# Substitutions in a minibinder against Clostridium RnfG

The target was the predicted NADH:ubiquinone oxidoreductase subunit RnfG from Clostridium, possibly just one domain of it.

Target sequence: MKLRVIAATLLAATLLVGCGSKASGEKLTGKAEGFGGEVTVEVTVDGDKITDVKAVGDSETDGIGSKAIEELPGKIVEANSADVEVVSGATVTSTAIIDAVKSALESK

Starting binder: SILKILSEIITILHVIYGIIMLYKLIKFIKKVKKYVKKEEKKIKKKEKSPEKALKKIDKVEKKGQKKIDKMQSKIIIVHIIFLILELLLD

Modelled complex:
């Protein structure tokens, strides 16, 4: 009797673990001008929740802007908002990512 | 009697299977996610076109998720087989 409950719980845990492995939601694209070129973001939203952010830039000064591209997506997801602090030393690129995310969220 | 004892043994095996395979699934998901992240970094560095980069990243993520879904489905099918067998011996 108790062992069957444990087995059912393990099946439920397996289902939950598989569900939690997916980024869920609608994908939205936004663009803004960065330091050395245009920054493109892809924002995944599920209702009011930002579940994933990807940022791609075309910048020749990757060493300056690349910190923002690597760090801001995670911060935006964690804060569930485009209103995050800029990355020190990469204010222009940070602002571009933030603006691109706002643009994506305002699109459909 | 004999069928009840057999049912209990099968339930014990089911619990052991569930524990082992849940652990393996969690480890496999972590391994796949790590590999996908590594491939995404390569695509971002190599691909000049932002649109092409995002498309390639999406494809890699979907391939990774397919592998996870396939393993999860196999585990669930075996769970169901155990449940059917337990029912038949009940």
């Amino acid at each position: 009797m108790k062992l069957r409950v444990i087995a059912a719980t393990l099946l439920a845990a397996t289902l939950l673990v598989g569900c939690g492995s997916k980024a869920s939601g609608e994908k939205l694209t936004g663009k803004a001008e960065g330091f050395g070129g245009e920054v493109t973001v892809e924002v995944t939203v599920d209702g009011d929740k930002i579940t994933d952010v990807k940022a791609v830039g075309d910048s020749e000064t990757d060493g300056i802007g690349s910190k923002a591209i690597e760090e801001l997506p995670g911060k935006i997801v964690e804060a569930n908002s485009a209103d995050v602090e800029v990355v020190s030393g990469a204010t222009v690129t940070s602002t571009a990512i933030i603006d691109a995310v706002k643009s994506a969220l305002e699109s459909k | 009697s004999i069928l009840k004892i057999l049912s209990e043994i099968i339930t014990i095996l089911h619990v052991i299977y569930g524990i082992i395979m849940l652990y393996k699934l969690i480890k496999f998901i972590k391994k796949v996610k790590k590999y996908v992240k590594k491939e995404e970094k390569k695509i971002k560095k190599k691909e000049k076109s932002p649109e092409k980069a995002l498309k390639k990243i999406d494809k890699v993520e979907k391939k990774g998720q397919k592998k996870i879904d396939k393993m999860q489905s196999k585990i669930i099918i075996v769970h169901i087989i155990f449940l059917i067998l337990e029912l038949l011996l009940d």

Nothing was measured: all structures and effects on binding are a model's predictions.

## 1. L54K

Binder Leu54, on helix 2, rested against target Glu42 and Val56. L54K was predicted to weaken binding relative to the starting template. The candidate could not be placed confidently; perhaps lysine suited the nonpolar contact with target Val56 less well.

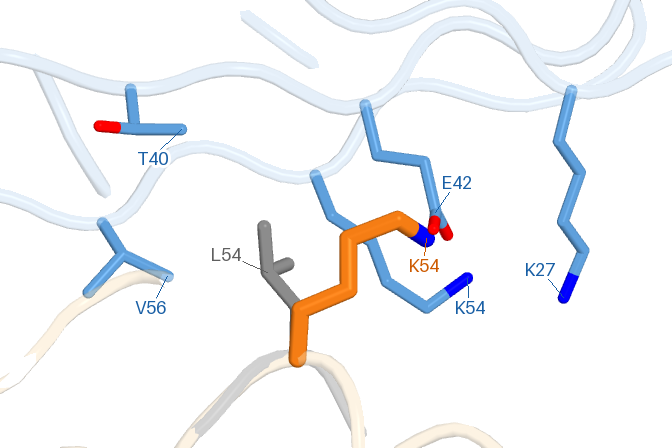
L54K overlaid on the template's pose, with the old side chain gray, the new one orange and target residues, including Glu42 and Val56, blue. Here and below, any dashes link polar atoms that lie close in one sampled model; the text counts only contacts that most of the models share.

## 2. L54W

The same leucine became tryptophan. The predicted call was reduced binding. No reliable pose emerged, so contacts could not explain the loss.

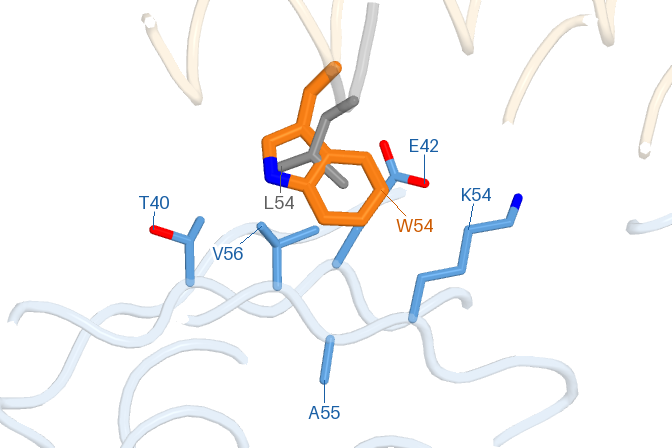
L54W beside target Thr40, Glu42 and Val56.

## 3. L54W, E61W, I68H

L54W was combined with substitutions at binder Glu61, which paired with target Lys54 near Asp52, and binder Ile68, which touched target Ser21. Against the template, this candidate ranked far lower for predicted binding. Its placement was uncertain, though removing a salt bridge may have added to the cost.

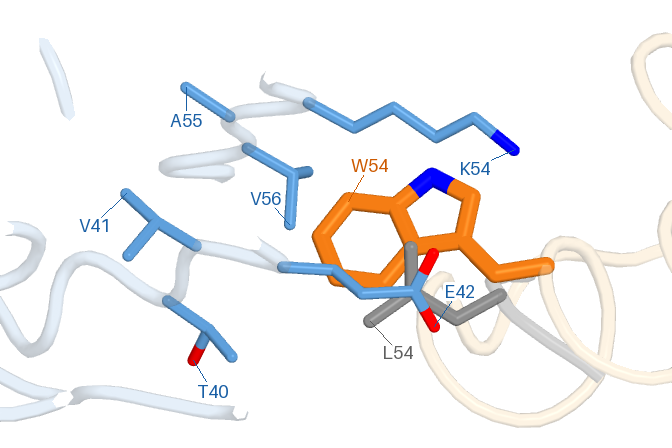
L54W with target Val41, Glu42 and Val56.

## 4. K44M, L54W, V60L

Here L54W came with changes to binder Lys44, on helix 1 against target Val56, and binder Val60, which had no steady contact. The binder was now expected to bind more readily, and became the template.

Its Trp54 hydrogen-bonded to target Thr40 and covered the strand residues Val41, Glu42, Lys54 and Val56, while its Met44 lay against target Lys54 and Ala55. Salt bridges to target Lys27 and Lys31 gave way to new ones with Asp52 and Lys54. Since tryptophan alone had hurt, its fit probably depended on one or both companions.

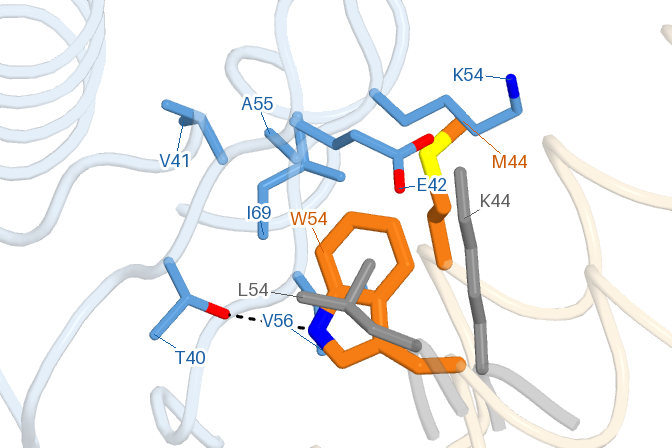
L54W and K44M among target Thr40, Glu42, Lys54, Ala55 and Val56.

## 5. M44F

Binder Met44, against target Lys54 and Ala55, became phenylalanine. M44F greatly weakened predicted binding. The ring met target Val56 instead, and salt bridges to target Asp52 and Glu70 disappeared, suggesting that a rigid ring could not settle where flexible methionine had.

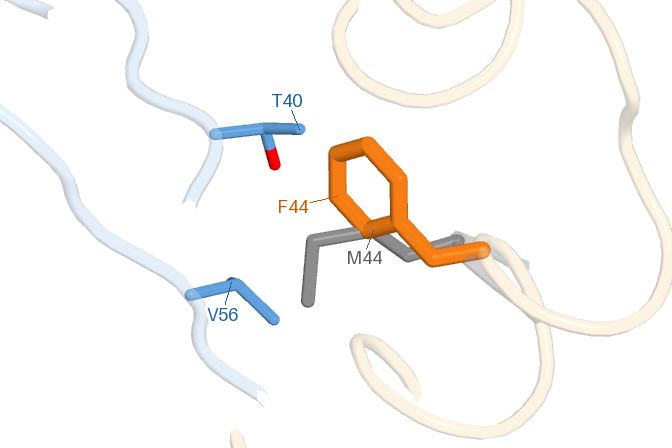
M44F near target Thr40 and Val56, with the old binder overlaid on the new pose.

## 6. H14L, W54F, Q65H

Binder His14 touched target Ala7, binder Trp54 covered the strands, and binder Gln65 hydrogen-bonded to target Ser21. With all three replaced, the prediction was sharply reduced binding. There was no trustworthy pose; lost hydrogen bonding was a plausible cause, but no substitution could be singled out.

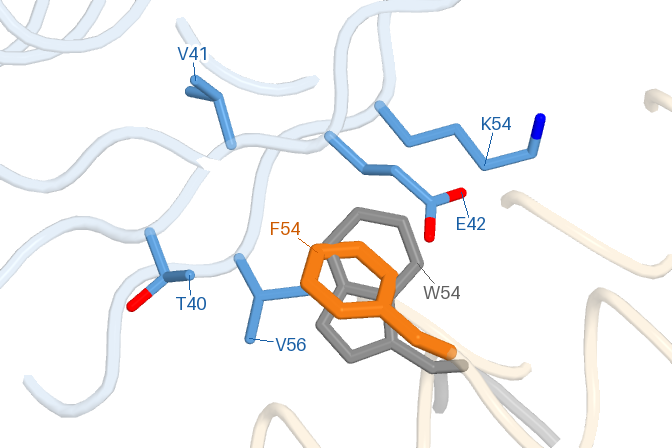
W54F beside target Thr40, Glu42 and Val56.

## 7. K45V

Binder Lys45, on helix 1, formed a salt bridge with target Glu70. Compared with the template, K45V ranked higher for predicted binding and was carried forward. Valine sat against target Ser66 and Glu70, so compact packing on that helix may have been worth more than a mobile charge pair.

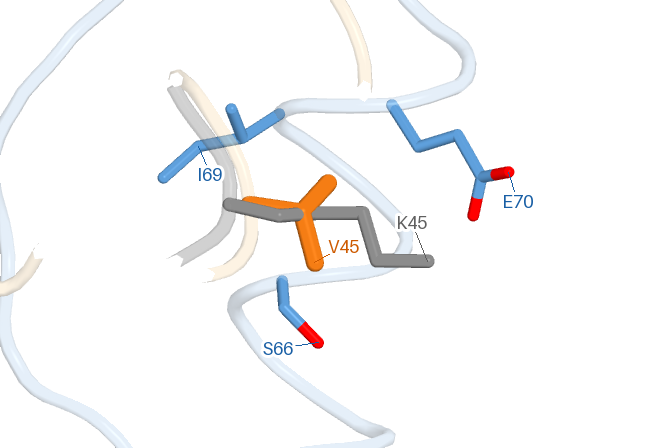
K45V with target Ser66, Ile69 and Glu70.

## 8. P50M, W54K, I57D

On helix 2, binder Pro50 touched target Val56, binder Trp54 spanned the strands, and binder Ile57 touched target Lys54. With these replaced, the binder was expected to bind far less readily.

Methionine spread over the strands, while the new lysine and aspartate paired with target Glu42 and Lys54, respectively. Those gains apparently could not replace the original nonpolar packing.

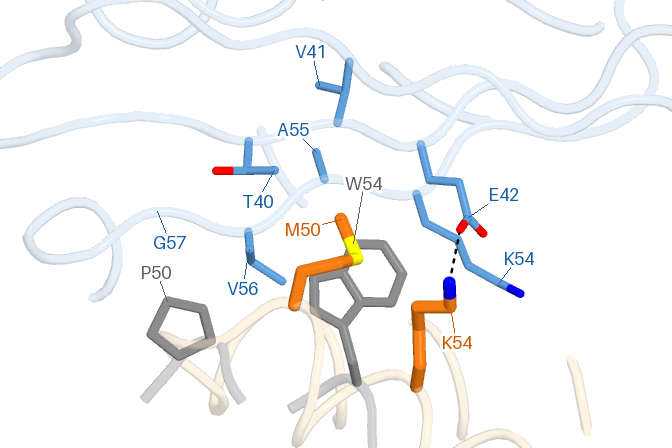
P50M and W54K among target Thr40, Glu42, Lys54 and Val56.

## 9. I19L, E40R, L83F

Binder Ile19 touched target Leu10, and binder Leu83 grazed target Leu11. Binder Glu40 paired with target Lys54 but lay near the like-charged Asp52. Together the substitutions strengthened predicted binding, giving a new template.

Binder Leu19 kept the same partner, and Phe83 reached target Ala7 and Ala8. Binder Arg40 took over the bridge to target Asp52 from binder Lys37, although it now faced a like charge in target Lys54. Either the new pairing or fuller helix packing could have helped; neither was tested alone.

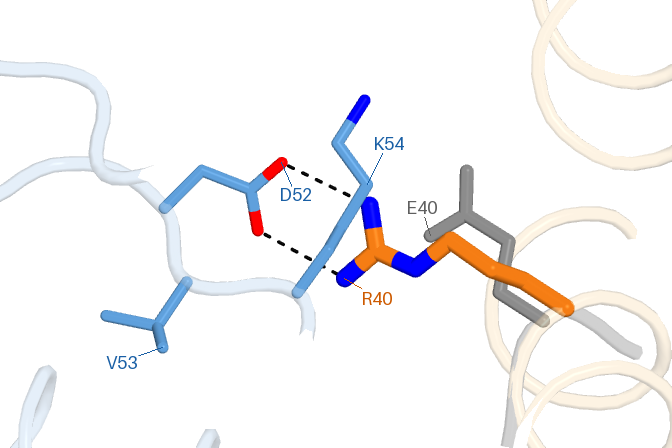
E40R beside target Asp52, Val53 and Lys54.

## 10. L22P, I75V, D90N

Binder Leu22 lay on target Ala13 and Val17, binder Ile75 touched target Thr14, and binder Asp90 paired with target Arg4. The computed verdict was reduced binding.

Valine kept its contact, but proline only brushed target Leu10 and Thr14, and the bridges from binder Asp90 and Glu86 to target Arg4 were lost. Proline may also have disturbed helix 1.

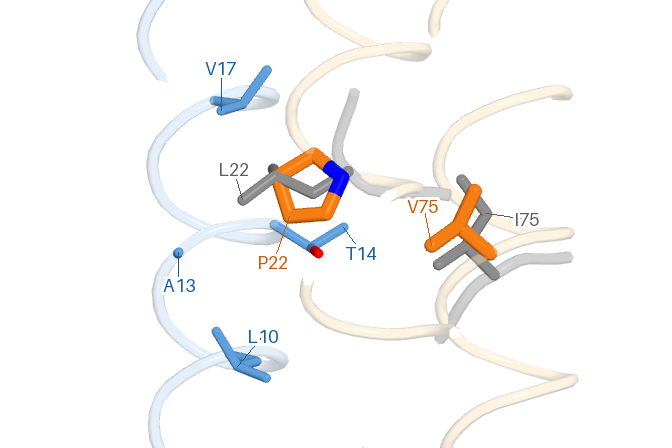
L22P and I75V with target Leu10, Ala13, Thr14 and Val17.

## 11. K24I, L25F, I75A

Binder Lys24 had no lasting contact, while Leu25 and Ile75 touched target Val17 and Thr14, respectively. The candidate ranked about level with the template for predicted binding and was not kept. Phenylalanine reached target Thr14, Val17 and Gly18 as alanine largely withdrew from Thr14, so packing seemed merely redistributed.

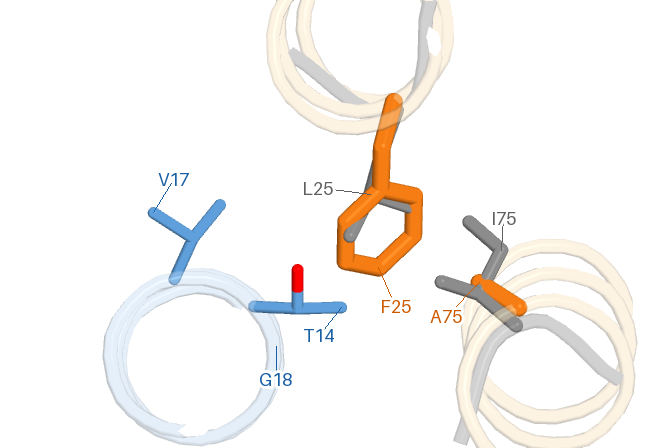
L25F and I75A with target Thr14, Val17 and Gly18.

## 12. L25F

Binder Leu25, against target Val17, was next replaced alone. The binder was expected to bind much as before. The ring again added target Thr14 and Gly18, but binder Leu22 and Gln72 lost packing on the same helix, possibly cancelling the gain.

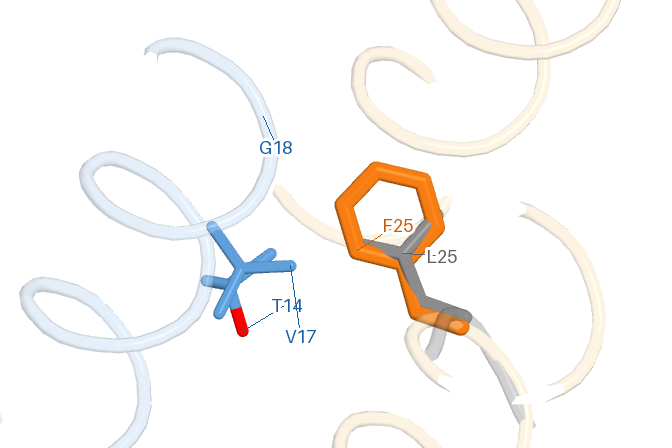
L25F beside target Thr14, Val17 and Gly18.

## 13. K24I

Binder Lys24, without a steady target partner, became isoleucine. K24I left predicted binding essentially unchanged, presumably because isoleucine found no partner either.

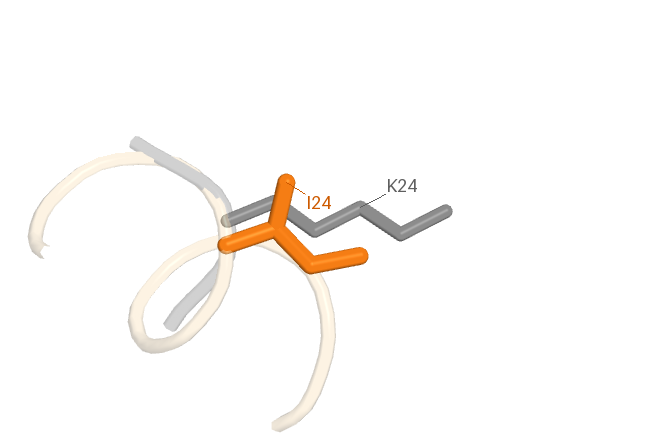
K24I, with no target residue near enough to draw.

## 14. L19F, K41Y, D69E

Binder Leu19 and Lys41 touched target Leu10 and Glu70, respectively, and binder Asp69 grazed target Lys22. The predicted call was reduced binding.

Phenylalanine added target Ile6, tyrosine stayed on target Glu70, and the new glutamate made no stable contact. Helix 1 lost contacts with target Val17 and Ser21, hinting at a shift that no single substitution could be blamed for.

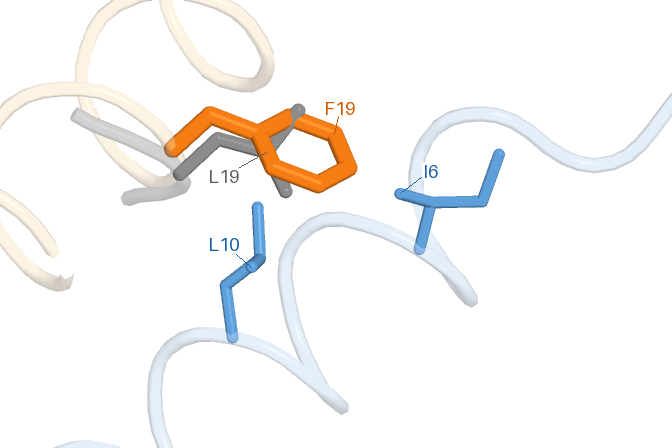
L19F with target Ile6 and Leu10.

## 15. L19W

Binder Leu19, on target Leu10, became tryptophan. Against the template, the candidate ranked about equally for predicted binding. The larger ring kept the same partner, suggesting that bulk here was tolerated but unrewarded.

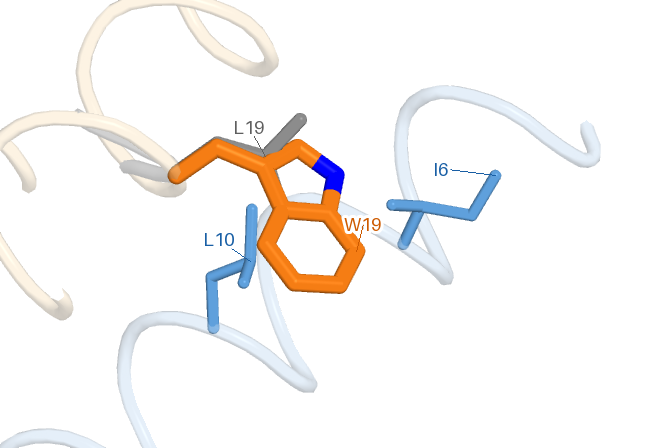
L19W with target Ile6 and Leu10.

## 16. M71F

Binder Met71, on helix 2, made no persistent target contact. With M71F, the binder was expected to bind about as before. Phenylalanine likewise stayed out of the interface, which probably explained the result.

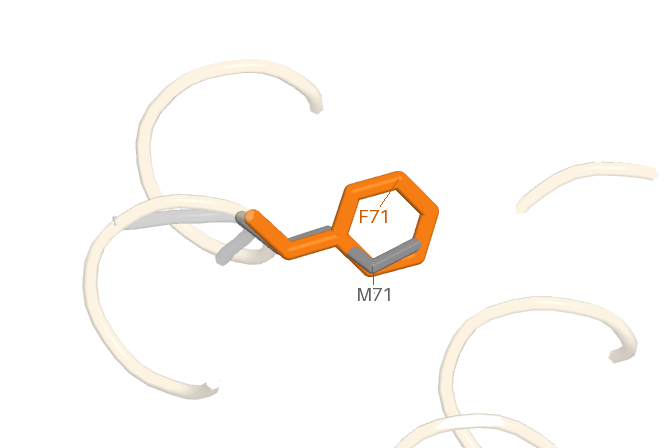
M71F, with no target residue close enough to show.

## 17. W54Y, H79R, D90E

Binder Trp54 covered the strands, binder His79 touched target Leu10 and Leu11, and binder Asp90 paired with target Arg4. The substitutions greatly weakened predicted binding.

Most local contacts survived, and arginine added a hydrogen bond to the backbone of target Ala7. Tyrosine still hydrogen-bonded to target Thr40 but no longer packed against it or Val41, and binder Ser7 lost its bond to target Arg4. Reduced coverage may have contributed, but the contacts did not fully explain so large a drop.

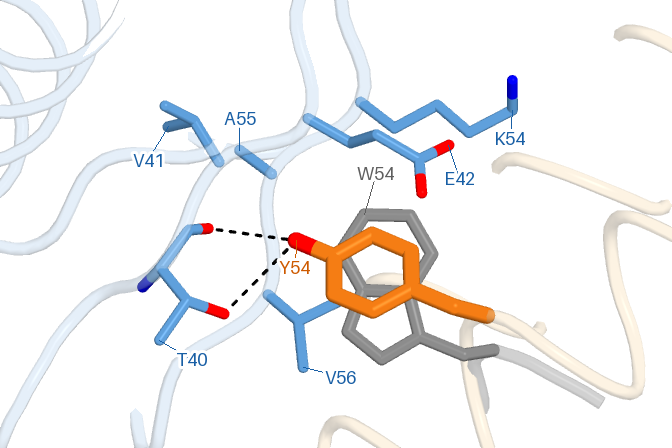
W54Y among target Thr40, Val41, Glu42 and Val56.

## The best design

Candidate 9 finished best, carrying I19L, E40R, K44M, K45V, L54W, V60L and L83F. Its predicted binding was far better than the start's, and its interface was confidently modelled.

Final sequence: SILKILSEIITILHVIYGLIMLYKLIKFIKKVKKYVKKERKKIMVKEKSPEKAWKKIDKLEKKGQKKIDKMQSKIIIVHIIFFILELLLD

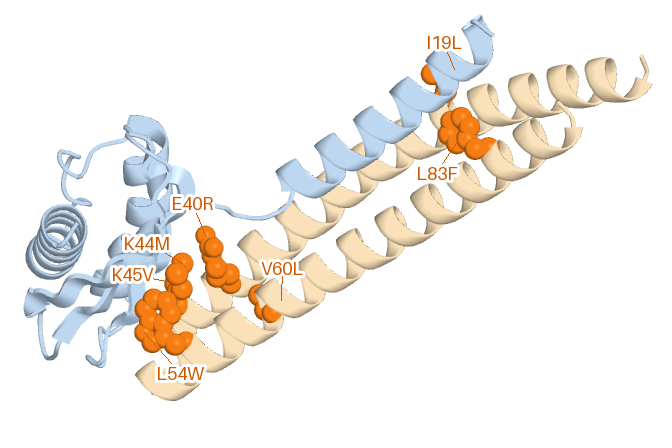
The final complex, with the target pale blue, the binder pale orange and substituted side chains as orange spheres.

## What this target wants

Along the target's N-terminal helix, the predictions favored largely nonpolar packing from binder Val15, Leu19, Leu22, Leu25, Ile26, Ile76 and Phe83. Polar contacts bracketed it: binder Ser7, Glu86 and Asp90 held target Arg4, and binder Lys33 and Gln65 held target Ser21.

On the target's strands, they favored tryptophan at binder position 54 in the company of flexible Met44, with binder Arg40 and Glu61 pairing with target Asp52 and Lys54, respectively. Compact valine was preferred to lysine at binder position 45, opposite target Glu70.

The predictions argued against phenylalanine at binder position 44. Every candidate that replaced Trp54 also fared far worse, though each carried other substitutions, and the same caveat limits the case against proline at 22 or a neutral residue at 90. Larger rings at binder positions 19 and 25, and changes outside the interface at 24 and 71, brought no predicted gain.